The starting design was a 65-residue helical minibinder with no settled position on its target, a bacterial anti-sigma factor antagonist. All structures and gains or losses in binding described here were computed, and none was checked by experiment.

Target sequence: MVFMLKVHAKKLGNVTVLCLQGQIVNGETKALRDSMNSMLQTSVLILDFSRVTTVDAHGLGVLLELRAQTEENGIRFKLINVSKHLLKVFEITRLDTVFQISSAVEFFPAAASHRAMMQALKSCA

Starting binder: MSEEVREFFKEYKRVLLKIRDPERRRLLRELFREELKHFRENRNDPEAISVSIRDFRGFLRWLAQ

Predicted complex (target, then binder):
Amino acid sequence: MVFMLKVHAKKLGNVTVLCLQGQIVNGETKALRDSMNSMLQTSVLILDFSRVTTVDAHGLGVLLELRAQTEENGIRFKLINVSKHLLKVFEITRLDTVFQISSAVEFFPAAASHRAMMQALKSCA
Amino acid sequence: MSEEVREFFKEYKRVLLKIRDPERRRLLRELFREELKHFRENRNDPEAISVSIRDFRGFLRWLAQ
Repeated sequence: MVFMLKVHAKKLGNVTVLCLQGQIVNGETKALRDSMNSMLQTSVLILDFSRVTTVDAHGLGVLLELRAQTEENGIRFKLINVSKHLLKVFEITRLDTVFQISSAVEFFPAAASHRAMMQALKSCA
Repeated sequence: MSEEVREFFKEYKRVLLKIRDPERRRLLRELFREELKHFRENRNDPEAISVSIRDFRGFLRWLAQ
């Protein structure tokens, strides 16, 4: 199915990156929720939006739920590679005020962790 | 139409009336129109409709703040 959301988890130490591909929309949010429930043992959860084409109200709701769950569990929740179109939707809805939206470089202060994480993020694309 | 869907429509209308920003009202109306399409397409799958309502409500409550 060309519209199915694919979620691929990559782990590097205490950081988990969810590589998302497709649409985070009605009927496609279960994969993200399921992946997220199994990842609550990480310290940092990063969602890579480089291959996400669309997010609707259901997707925005699931992202808010994920933020609440990660915050409750002390997990840093970050979004990377958010398109300009989607960033505008976040701005209109004020979700940009509660989502940490950054470049991958800003997440990794230690040089060894940074290099390994940058390698993992390249394979998401 | 189920009681859950009727209550969801009421909640949507209440939230829309609270939003004064024209851009946010327009976006919410667009998203709701797509939701109506999904309800029609999935009317024979009540679990899918219930999950969809739950997700949309999270967003509605956020938007109403």

Each round applied one or two swaps to the running best, which at first was the starting design. Swapped residues always belong to the binder.

The first round paired Glu35→Leu in helix 2 with Trp62→His in helix 3, and it ranked lower than the start. One swap removed a charge and the other shrank a large aromatic ring. Neither design had a reliable placement on the target, so contacts could not explain the drop.

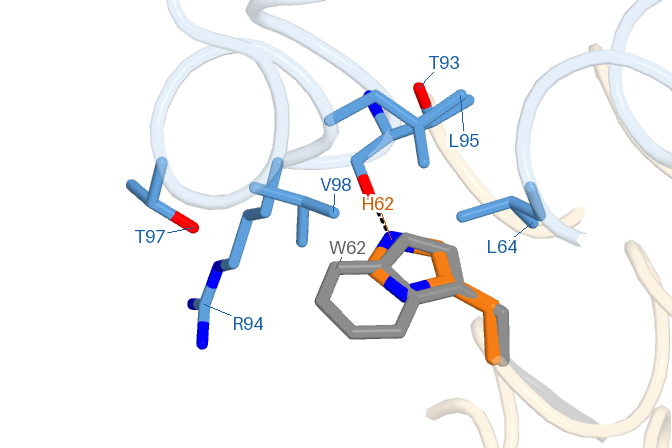
Trp62→His near target Leu64, Thr93, Arg94 and Leu95, with the old side chain in gray, the new one in orange and target residues in blue. Each close-up shows one of several predicted models, with close polar atoms joined by dashes; the text counts only contacts that most of the models share.

Val51→Met and Phe59→Tyr, both in helix 3, also ranked lower. These lengthened one side chain and added a hydroxyl to the other, but the binder's position stayed uncertain and neither could be singled out as the cause.

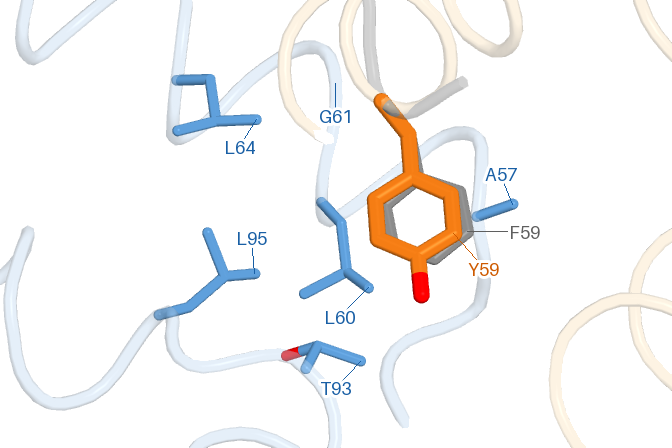
Phe59→Tyr with target Ala57, Leu60, Leu64 and Thr93.

Leu27→Met, in helix 2, was predicted to destabilize the complex. It traded a branched hydrophobic side chain for a more flexible one, again with no dependable pose to interpret.

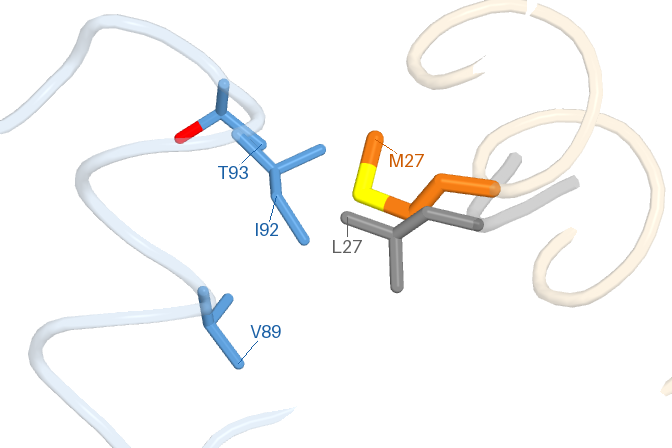
Leu27→Met beside target Val89, Ile92 and Thr93.

Next came Phe59→Leu, which ranked higher and became the running best. The binder now took up a defined position, with its Leu59 resting against target Ala57 and Leu60. That nonpolar patch probably accommodated an aliphatic side chain more easily than the rigid ring of phenylalanine or tyrosine.

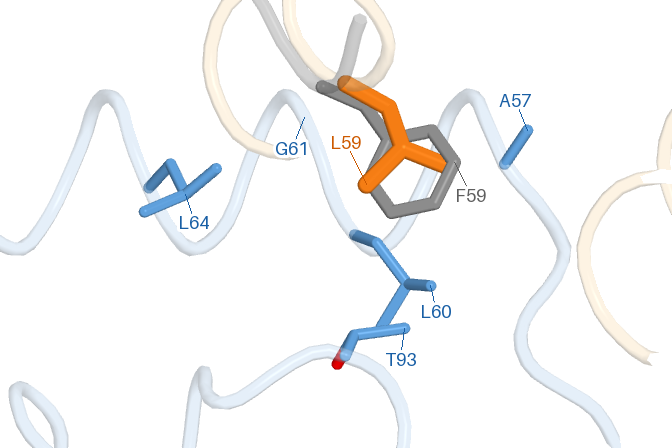
Phe59→Leu with target Ala57, Leu60 and Gly61.

Val51→Asp together with Gly58→Val, both in helix 3, was predicted to stabilize the complex, and the pair was kept. Position 51 made no lasting contact before or after. Position 58 went from having no steady partner to lying against target Gly61, Leu64 and Glu65, although binder Leu31 lost touch with target Asp56. A target glycine leaves room for a neighbor's side chain, so the valine plausibly filled a hollow, but its share of the gain was not isolated.

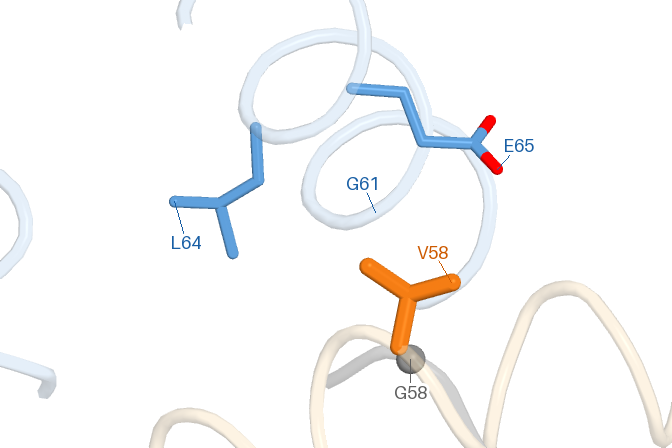
Gly58→Val next to target Gly61, Leu64 and Glu65.

Ser52→Ala and Asp55→Gly, on the same helix, ranked higher again and were carried forward. Binder Ser52 had hydrogen-bonded to target Asn26 and His58, and alanine retained only a backbone hydrogen bond to His58. Binder Asp55 had formed a salt bridge with target Arg33 and leaned on His58, but also sat near the like charge of Glu65. Glycine merely grazed target Ala57, His58 and Gly61.

Helix 2 changed its contacts too. Binder Leu28, Leu31 and Phe32 met target Ile92, Leu60 and Ala57 respectively, while binder Glu23 let go of target Lys88 and Ile92, and binder Glu35 lost its hydrogen bond to target His58. Smaller side chains and relief from charge repulsion may have let the nonpolar surfaces settle together.

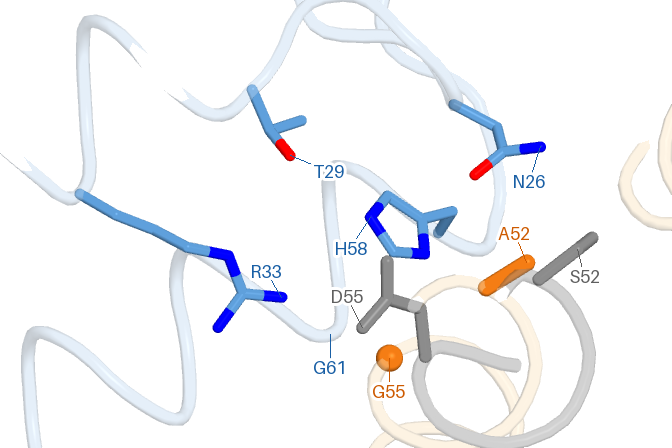
Asp55→Gly and Ser52→Ala with target Asn26, Arg33, His58 and Gly61.

With Phe32→Leu and Ala52→Leu, the design ranked far lower. Shortening binder residue 32 cost its contact with target Ala57. Leucine at 52 reached target Asn26 but gave up the backbone hydrogen bond to His58. Binder Leu28 and Phe56 also came away from target Ile92 and His58 respectively. Bulk at 52 may have pushed the binder outward, though either swap could have been responsible.

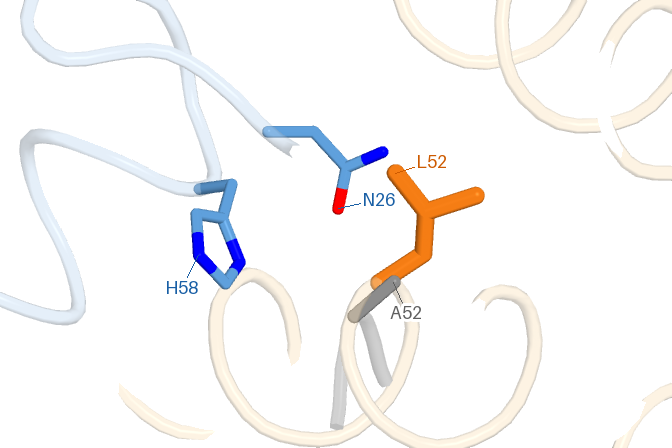
Ala52→Leu between target Asn26 and His58.

Leu28→Val in helix 2 left the ranking essentially unchanged and was not adopted. Leucine had nestled against target Ile92 and Thr93, whereas the shorter valine only brushed Ile92. That packing apparently contributed little.

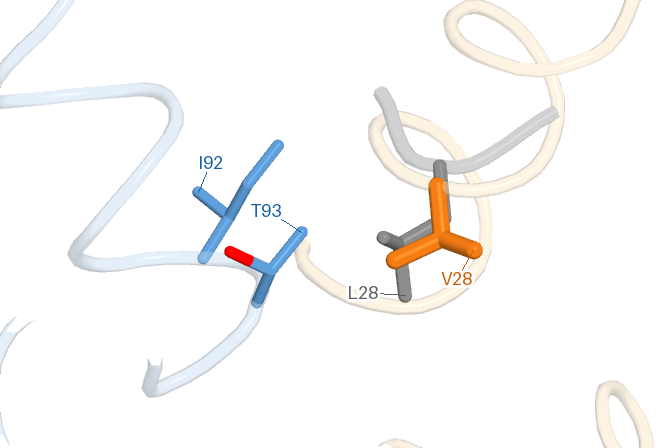
Leu28→Val near target Ile92 and Thr93.

The combination of Asp51→Thr and Leu59→Met also ranked about level, so the running best stood. Either residue at 51 skimmed target His58. Methionine kept leucine's contacts with target Ala57 and Leu60 and extended to Thr93 and Leu95. The pocket seemed to accept another aliphatic side chain, but the longer reach brought no net predicted gain in this pairing.

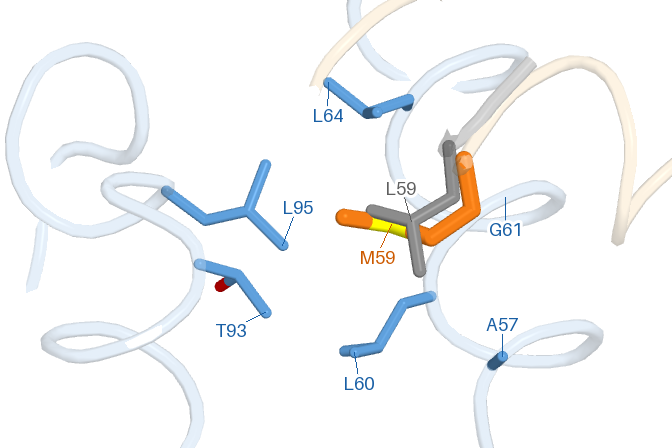
Leu59→Met among target Ala57, Leu60, Thr93 and Leu95.

Leu28→Phe with Arg54→Gln was predicted to destabilize the complex severely, and the binder no longer had a clear placement. Binder Leu28 had lain against target Ile92 and Thr93, where a ring may have been too bulky. Binder Arg54 had made a salt bridge to target Glu65 while sitting near the like-charged Arg33, so glutamine removed both an attraction and a repulsion. The two swaps' effects could not be separated.

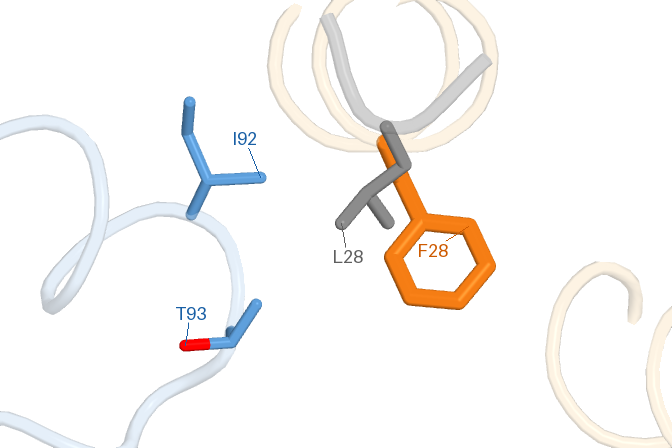
Leu28→Phe facing target Ile92 and Thr93.

His38→Ala in helix 2, combined with Leu59→Trp, ranked far lower and likewise left the pose uncertain. Alanine could not supply the hydrogen bond that binder His38 had made to target Asn26. Tryptophan put a very large ring where leucine had fitted against target Ala57 and Leu60. Crowding there would agree with the earlier aromatics at 59, although the lost hydrogen bond may also have mattered.

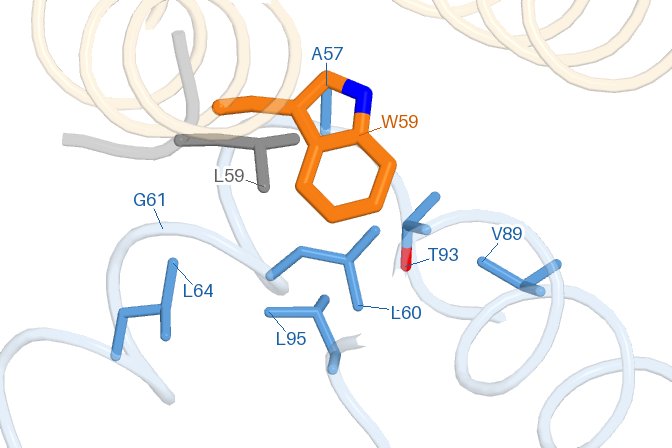
Leu59→Trp with target Ala57, Leu60, Leu64 and Leu95.

On its own, Leu59→Glu was predicted to be strongly destabilizing. The contacts with target Ala57 and Leu60 gave way to an undefined pose. Glutamate is not far from leucine in size, so the likely problem was burying a charge among nonpolar groups that could not replace its water.

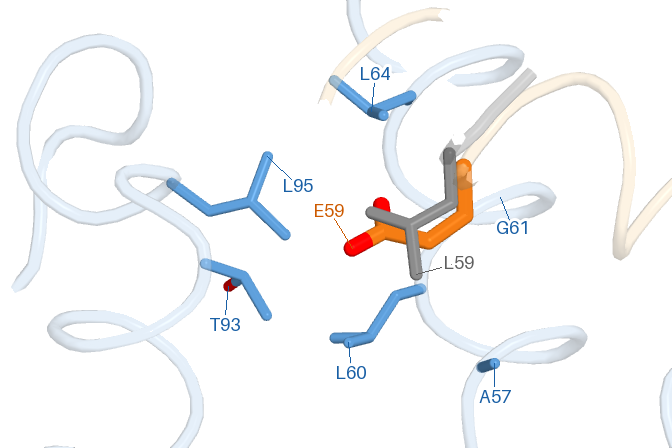
Leu59→Glu near target Ala57, Leu60 and Leu95.

Arg24→Glu in helix 2, along with Asp51→Glu, ranked lower. Binder Arg24 had rested on target Ile92 and hydrogen-bonded to its backbone, despite the nearby positive charge of target Arg94. Glutamate hardly reached Ile92. The new Glu51 formed a salt bridge with target Arg33, and binder Trp62, Leu63 and Gln65 gained backbone hydrogen bonds to target Arg94, but these additions evidently did not make up the difference.

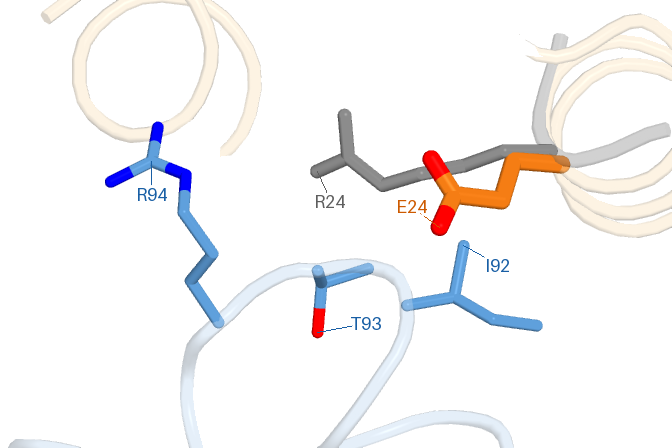
Arg24→Glu beside target Ile92, Thr93 and Arg94.

Leu63→Ala, near the end of helix 3, dropped the design far down the ranking. Leucine had sat against target Thr93, and with only a methyl group left the binder lost its defined position. The leucine may have anchored the helix end or supported the binder's own fold.

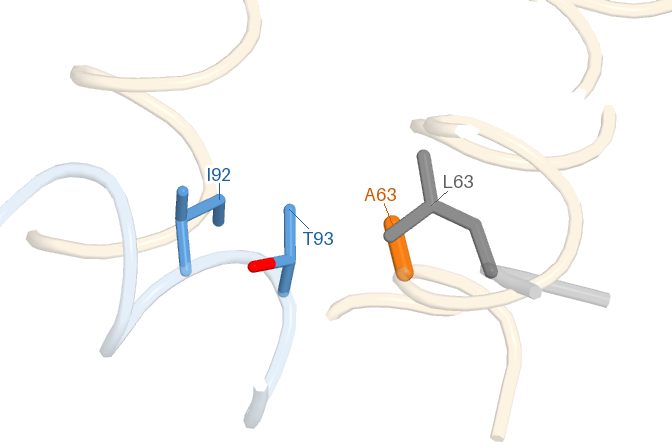
Leu63→Ala with target Ile92 and Thr93.

His38→Tyr was predicted to stabilize the complex greatly and became the running best. Where histidine had hydrogen-bonded to target Asn26, tyrosine laid its larger ring against that loop residue. At the other end of helix 2, binder Glu23 regained its salt bridge to target Lys88 and its contact with Ile92, and binder Leu27 met target Val89. Meanwhile binder Leu28, Leu31 and Phe32 lost their respective contacts with target Ile92, Leu60 and Ala57. The benefit may therefore have come from reseating the whole helix as well as from the ring itself.

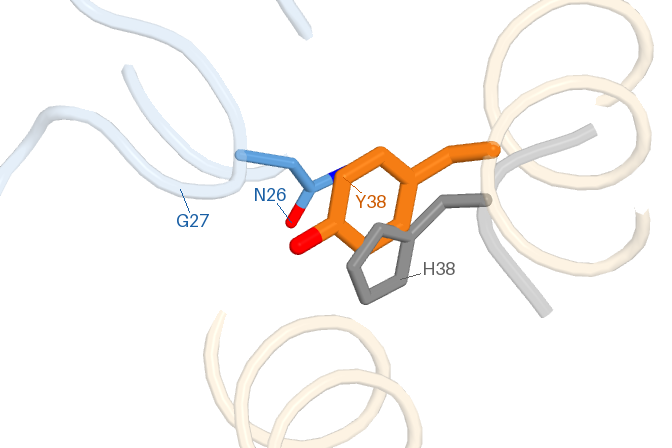
His38→Tyr next to target Asn26 and Gly27.

Trp62→His, this time alone, ranked far lower. Tryptophan had spread across target Leu64, Arg94, Leu95 and Val98 and hydrogen-bonded to the backbone of Thr93. Histidine preserved that bond and the contacts with Leu64 and Leu95, but missed Arg94 and Val98. Binder Leu28 and Phe32 regained target contacts, while binder Glu23 lost target Lys88 and Ile92, and binder Arg24 stopped lying against Ile92. Since the Thr93 bond survived, tryptophan's broad hydrophobic surface was probably what mattered.

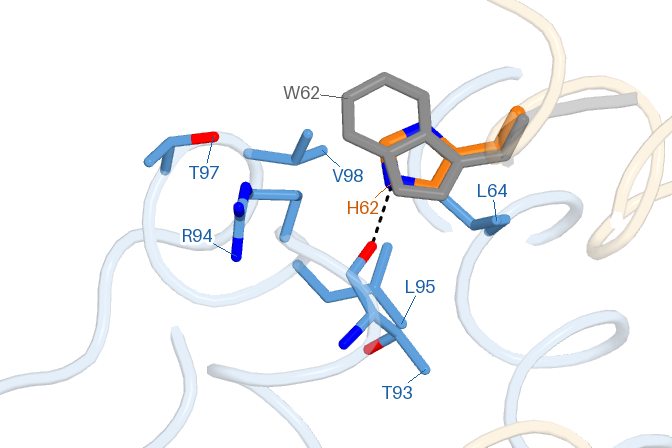
Trp62→His among target Leu64, Thr93, Arg94, Leu95 and Val98.

Arg24→Glu, also by itself, was predicted to destabilize the complex sharply. Arginine had lain along target Ile92 and Arg94 and hydrogen-bonded to the Ile92 backbone, while glutamate held no steady contact. Binder Glu23 and Leu27 lost their hold on target Lys88, Ile92 and Val89, although binder Leu31, Phe32 and Phe56 found contacts elsewhere. An acid might seem a natural partner for target Arg94, but arginine's length and ability to donate hydrogen bonds apparently counted for more.

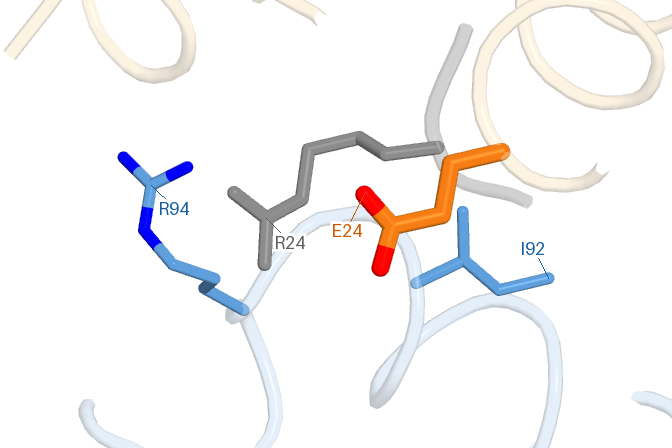
Arg24→Glu with target Ile92 and Arg94.

The best design overall carried His38→Tyr, Val51→Asp, Ser52→Ala, Asp55→Gly, Gly58→Val and Phe59→Leu. It ranked far higher than the start and had a confidently predicted interface.

Final binder: MSEEVREFFKEYKRVLLKIRDPERRRLLRELFREELKYFRENRNDPEAISDAIRGFRVLLRWLAQ

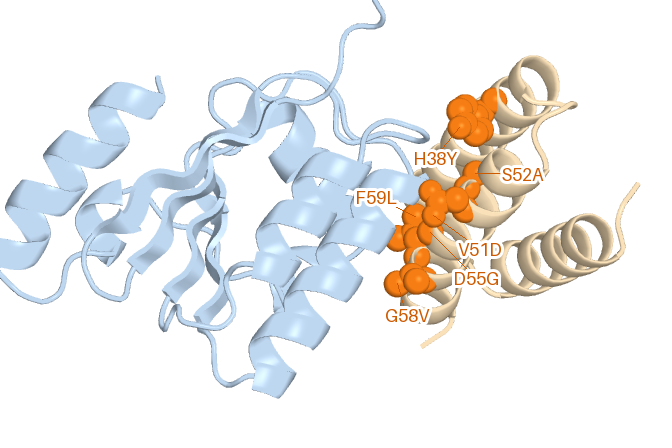
The final complex, with the target in pale blue, the binder in pale orange and side chains that differ from the start as orange spheres.

For this target, the predictions favored a hydrophobic face on binder helix 3. That meant an aliphatic residue such as leucine at 59 against target Ala57 and Leu60, tryptophan at 62 over target Leu64, Arg94, Leu95 and Val98, and leucine at 63 on target Thr93. Valine at 58 and small residues at 52 and 55 were favored too, though only as parts of paired swaps. Helix 2 did best with tyrosine at 38 on target Asn26 and arginine at 24 on target Ile92, supported by binder Glu23 and Leu27 near target Lys88 and Val89.

The predictions argued against a negative charge or an aromatic ring at binder position 59, smaller side chains at 62 or 63, and glutamate at 24. Less certainly, they disfavored added bulk at 28 or 52. Overall, a close fit of side chain to surface appeared to matter more than extra salt bridges.